# A minibinder against a Verrucomicrobiota aspartic protease

The binder covers a surface of strands, loops and a short helical stretch on a retroviral-like aspartic protease family protein from a Verrucomicrobiota bacterium. The binder has 82 residues and approaches mainly with helices 1 and 3. All structures and outcomes here come from computational prediction rather than measurement.

Target sequence: MGTFNVGCLIKNAVDREKAVRIPKLMVDTGSEATWIPKRMLVQAAIKPEKRQAYQMANGQWLYRDVGYAVIRVGDLETIEEVVFAEPGDYSLLGAHTLEGLNLVVDSRSKRLIPGPVRQAQIAPRRMGDPGFVMPAREVQGKPGPAPVVAFPRRRKATKRNGNGSRH

Starting binder: QFEFDDEEDEEDLAQFVRDVAKYALKVYRRFKRRGVSNESDREVIRKVLELIRNLMEKAEKRGDEHWVRILKRLFFRLERLL

Each mutant is compared with the working design, the best so far. Replacements always refer to the binder.

## R77F

R77F lowers predicted affinity sharply and is discarded. In helix 3, R77 forms a salt bridge with target E80, hydrogen-bonds to the H96 backbone and rests against G100. Phenylalanine finds no lasting partner, and the binder shifts, losing contacts further along the helix. A rigid, uncharged ring probably suits this acidic site poorly.

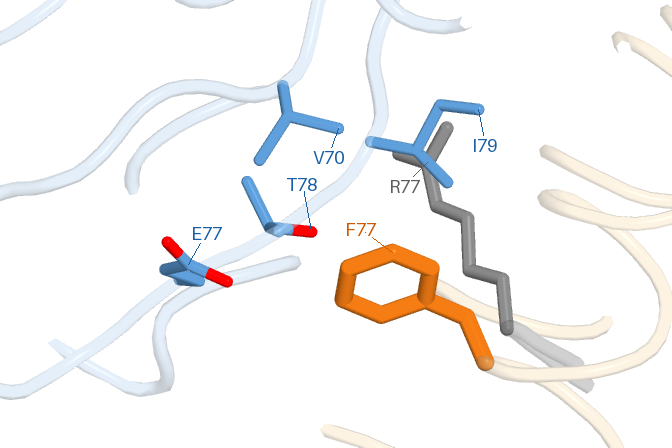
R77F with target V70, E77, T78 and I79; old side chains are gray, new ones orange and target residues blue. Here and below, any dashes link polar atoms that lie close in one sampled model; the discussion ignores those that don't recur across predictions.

## A14F/Q15F/R29Y

In this model, A14F/Q15F/R29Y appears to leave binding about the same, and is not kept. Within helix 1, F15 takes over position 14's packing against target V14. Y29 trades arginine's salt bridges to target E80 and E81 for hydrogen bonds, still touching H96. The exchanges may roughly cancel.

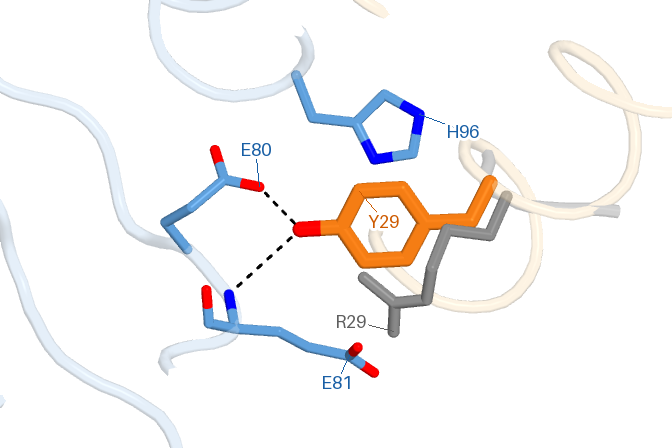
R29Y with target E80, E81 and H96.

## Q15M/R73F/F76M

In the Q15M/R73F/F76M mutant, predicted recognition is far poorer, and the starting design stays. Q15 only grazes target V14, F76 lies against R118, and R73 hydrogen-bonds to the E77 and L101 backbones. Phenylalanine cannot make those bonds, a plausible cause, but the mutant cannot be placed reliably and no replacement is isolated.

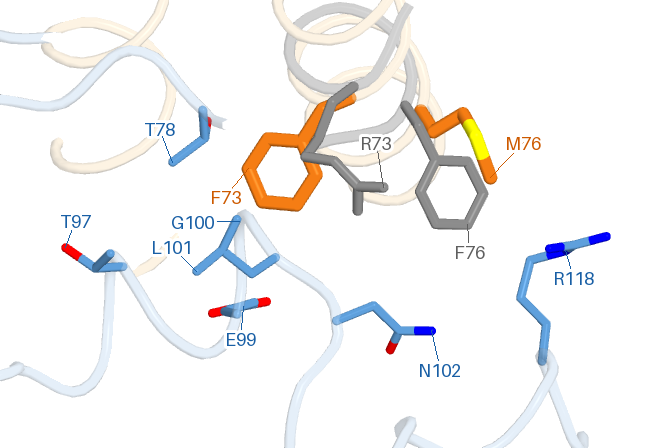
R73F and F76M on the earlier pose, with target residues including G100, L101 and R118.

## H66E

Incorporating H66E is expected to boost affinity, and this mutant becomes the working design. Histidine, early in helix 3, hydrogen-bonds to target R16 and E77. Glutamate instead forms salt bridges with K11 and R16, which presumably outweigh its closeness to the like-charged E77. The binder also resettles, bringing its W67 against target R16 and its I70 against T78.

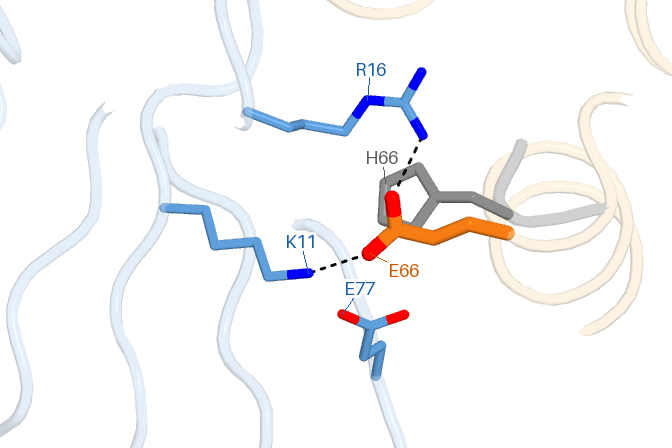
H66E with target K11, R16 and E77.

## A21I

A21I causes a large drop in predicted affinity and is dropped. Both side chains touch target I79 from helix 1, but with isoleucine the binder moves: its W67 leaves target A13 and V70, and its R77 loses the H96 backbone bond. There seems to be too little room for a larger, branched residue.

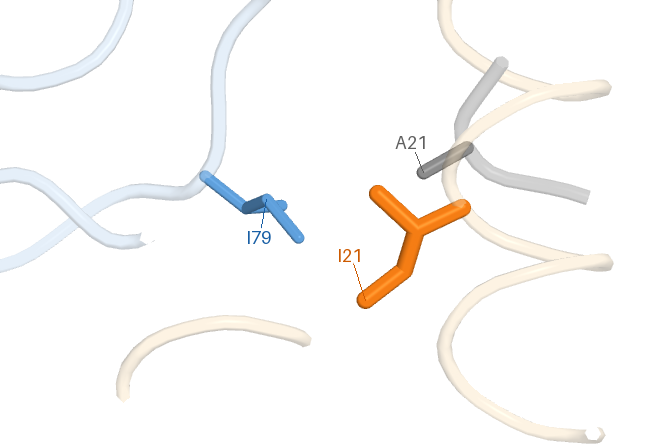
A21I with target I79.

## Y28T/K32E/I70V

Y28T/K32E/I70V appears to leave the binder much worse at binding in the model, and is set aside. T28 loses tyrosine's hydrogen bond to target E99, while E32 turns a salt bridge with that residue into likely repulsion. The shorter valine at binder position 70 no longer reaches target V70. Any of these could contribute.

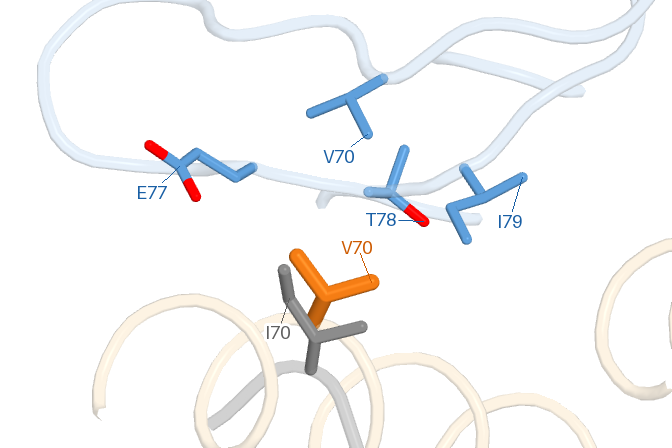
I70V with target V70, E77, T78 and I79.

## D9S/R29H/N54Y

With D9S/R29H/N54Y, predicted recognition is intact but no better, so the working design stands. Positions 9 and 54 have no persistent partner before or after. H29 stays against target H96 but gives up arginine's hydrogen bond to it and the E80 salt bridge, suggesting that both are dispensable here.

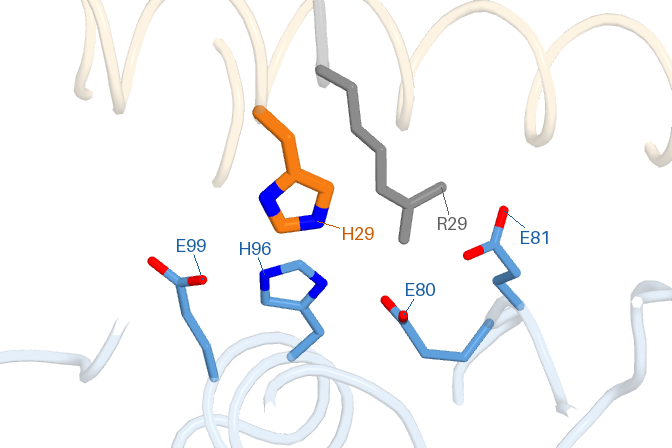
R29H with target E80, E81, H96 and E99.

## R18I/R46E/E66M

Incorporating R18I/R46E/E66M should barely alter modelled affinity, and the mutant is not retained. I18 preserves packing on target A13 and V14 without the E49 salt bridge. M66 lies against R16 and E77, losing both its salt bridges and the repulsion from E77. Position 46 stays clear of the target. Nonpolar contact may compensate for the lost charge pairs.

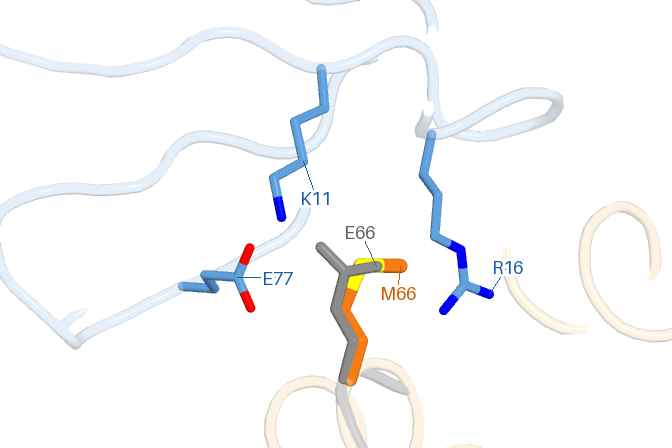
E66M with target K11, R16 and E77.

## K22E/R29E/E79P

K22E/R29E/E79P lowers predicted affinity severely and is rejected. The original residues form salt bridges with target E49, E80 and R118, respectively. The new glutamates would face acidic partners, and proline is likely to disrupt helix 3. With no dependable model of the complex, these explanations cannot be separated.

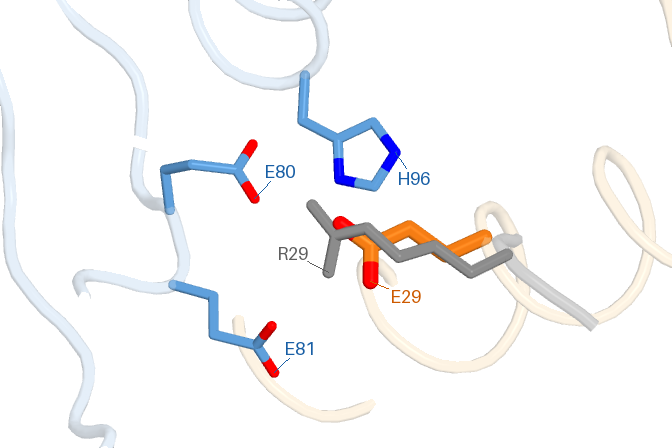
R29E on the earlier pose, with target E80, E81 and H96.

## D12E/R18F/K47E

In this model, D12E/R18F/K47E appears to improve binding, and all three replacements join H66E in the working design. F18 forfeits the salt bridge to target E49 but extends its packing from A13 and V14 to Y68 and I79. Binder K26 also meets Y68. Positions 12 and 47 make no stable contact, so the ring covering this hydrophobic patch is the likeliest contributor, although it is not tested alone.

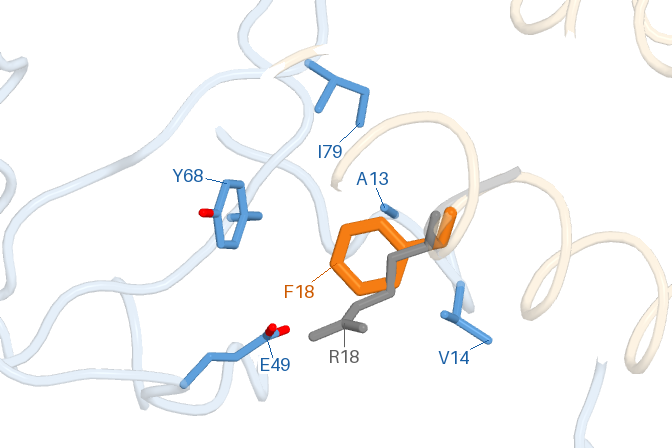
R18F with target A13, V14, E49, Y68 and I79.

## E12D/R33G/R77K

For E12D/R33G/R77K, computed recognition is essentially unchanged, and the mutant goes no further. Position 12 remains uninvolved, and G33 loses a salt bridge to target E32. K77 only brushes E99 and G100, whereas arginine pairs with E80 and E99. The contrast with R77F suggests that a flexible, positive side chain matters more than those exact bonds.

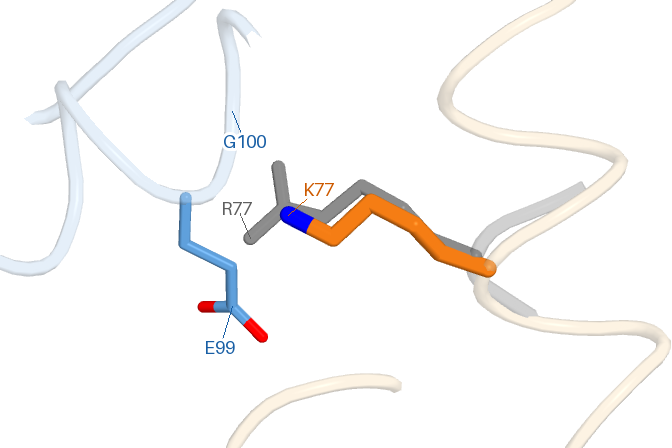
R77K with target E99 and G100.

## D19Q/R29S/F76N

Incorporating D19Q/R29S/F76N is predicted to reduce affinity, so it is not adopted. S29 loses the salt bridge to target E80 and scarcely reaches H96. Q19 and N76 make only glancing new contacts, and binder R77 loses its pairing with target E99. Since tyrosine and histidine are tolerated at 29, serine may simply be too small, though its share is uncertain.

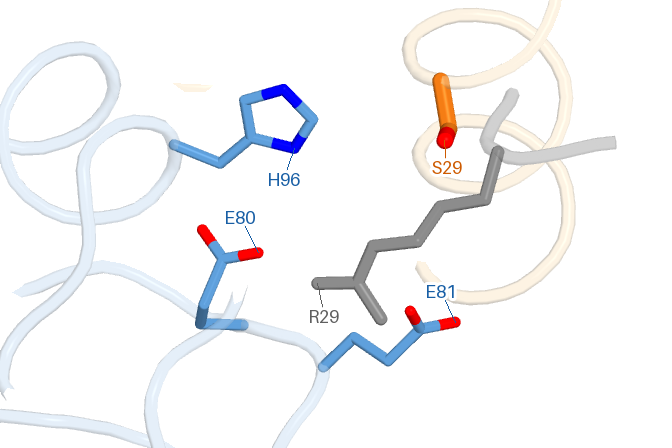
R29S with target E80, E81 and H96.

## Y28L/E47F/E50D

Y28L/E47F/E50D keeps predicted affinity roughly level and is not carried forward. L28 loses the hydrogen bond to target E99. In helix 2, the shorter D50 loses glutamate's salt bridge to R137, and F47 finds no partner. Neither lost bond seems essential, which makes K32E or I70V the more plausible cause of the earlier decline with Y28T/K32E/I70V.

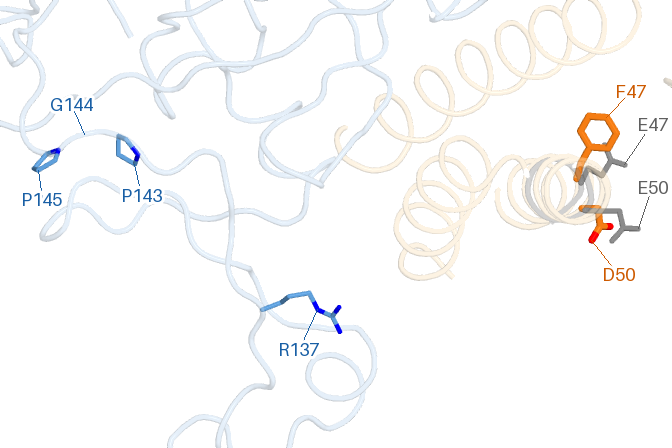
E50D and E47F with target R137, P143, G144 and P145.

## F18V/E47W/E66R

F18V/E47W/E66R appears to weaken modelled binding, and the working design is retained. V18 touches only target A13, leaving V14, Y68 and I79. R66 puts positive charge beside target K11 and R16, where glutamate forms salt bridges. W47 has no regular contact. Lost packing and repulsion probably both contribute.

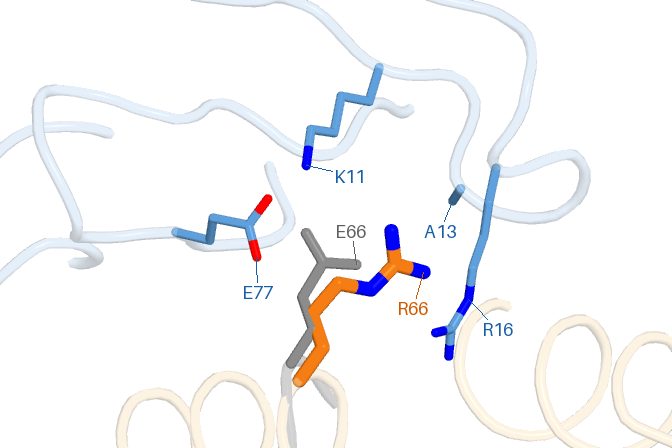
E66R with target K11, A13, R16 and E77.

## E57Y

In the E57Y mutant, predicted recognition is about the same, and the replacement is left out. Glutamate at this helix 2 position has no consistent partner, while tyrosine lies against target R125 and M127. Binder K26 meanwhile leaves target Y68. Extra contact outside the main interface seems to bring no net benefit.

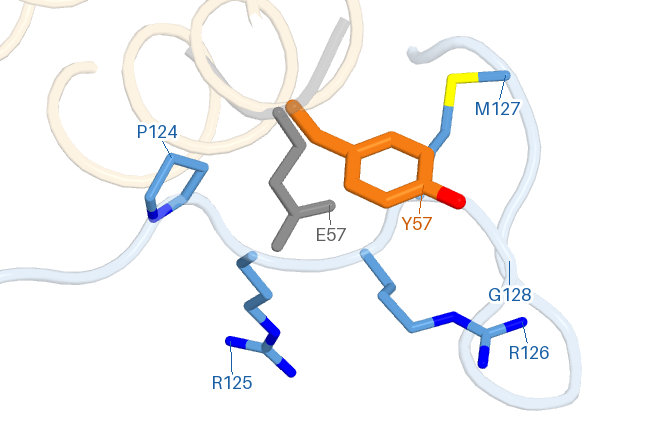
E57Y with target P124, R125, R126, M127 and G128.

## R29H/I70H/F75E

Incorporating R29H/I70H/F75E is expected to reduce affinity, and the mutant is discarded. H29 hydrogen-bonds to target E80 and H96, and position 75 stays off the interface. H70 still touches target V70, E77 and I79 but loses T78, while binder A21 parts from I79. As R29H is tolerated in another mutant, suspicion falls on the polar ring at 70, or on F75E disturbing the binder's own packing.

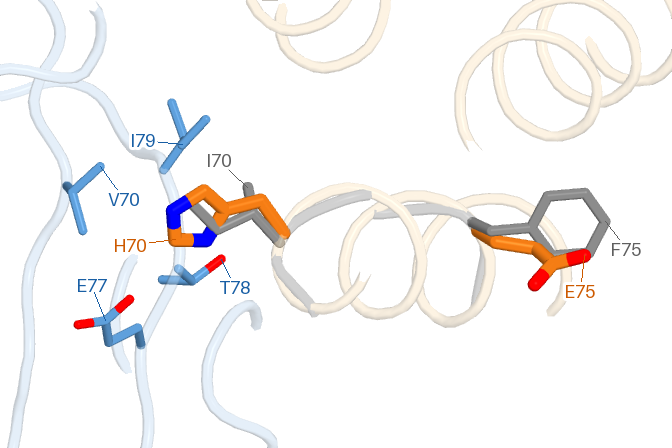
I70H with target V70, E77, T78 and I79.

## The resulting design and the target's preferences

The best design carries D12E/R18F/K47E/H66E. It is predicted to bind better than the starting binder, with a confidently modelled interface.

Final binder: QFEFDDEEDEEELAQFVFDVAKYALKVYRRFKRRGVSNESDREVIREVLELIRNLMEKAEKRGDEEWVRILKRLFFRLERLL

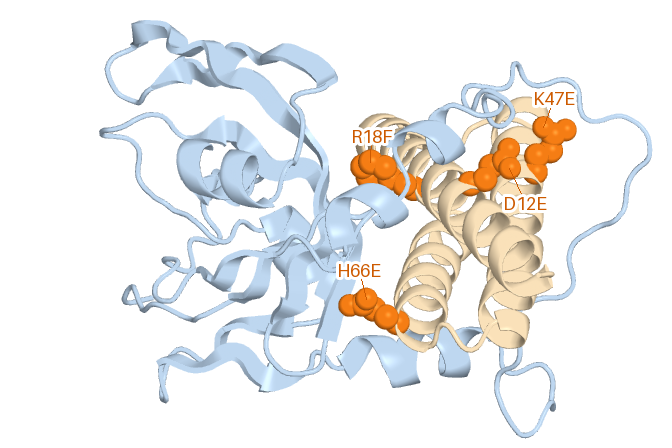
The final complex, with the target pale blue, the binder pale orange and side chains that differ from the start as orange spheres.

The predictions favor hydrophobic coverage of target A13, V14, Y68, V70 and I79, with a broad ring at binder position 18, a small alanine at 21 and probably isoleucine at 70. Around this patch they favor complementary charge: glutamate at 66 facing target K11 and R16, and arginine or lysine at 77 near E80 and E99. Position 29 accepts arginine, tyrosine or histidine against target H96. Binder K22, K32 and R73 seem worth preserving, although they are only altered in combination.

The clearest things to avoid, by these predictions, are isoleucine at 21 and phenylalanine at 77. Combined replacements also argue against acids at 22, 29 and 32, arginine at 66, very small residues at 29 and proline within helix 3.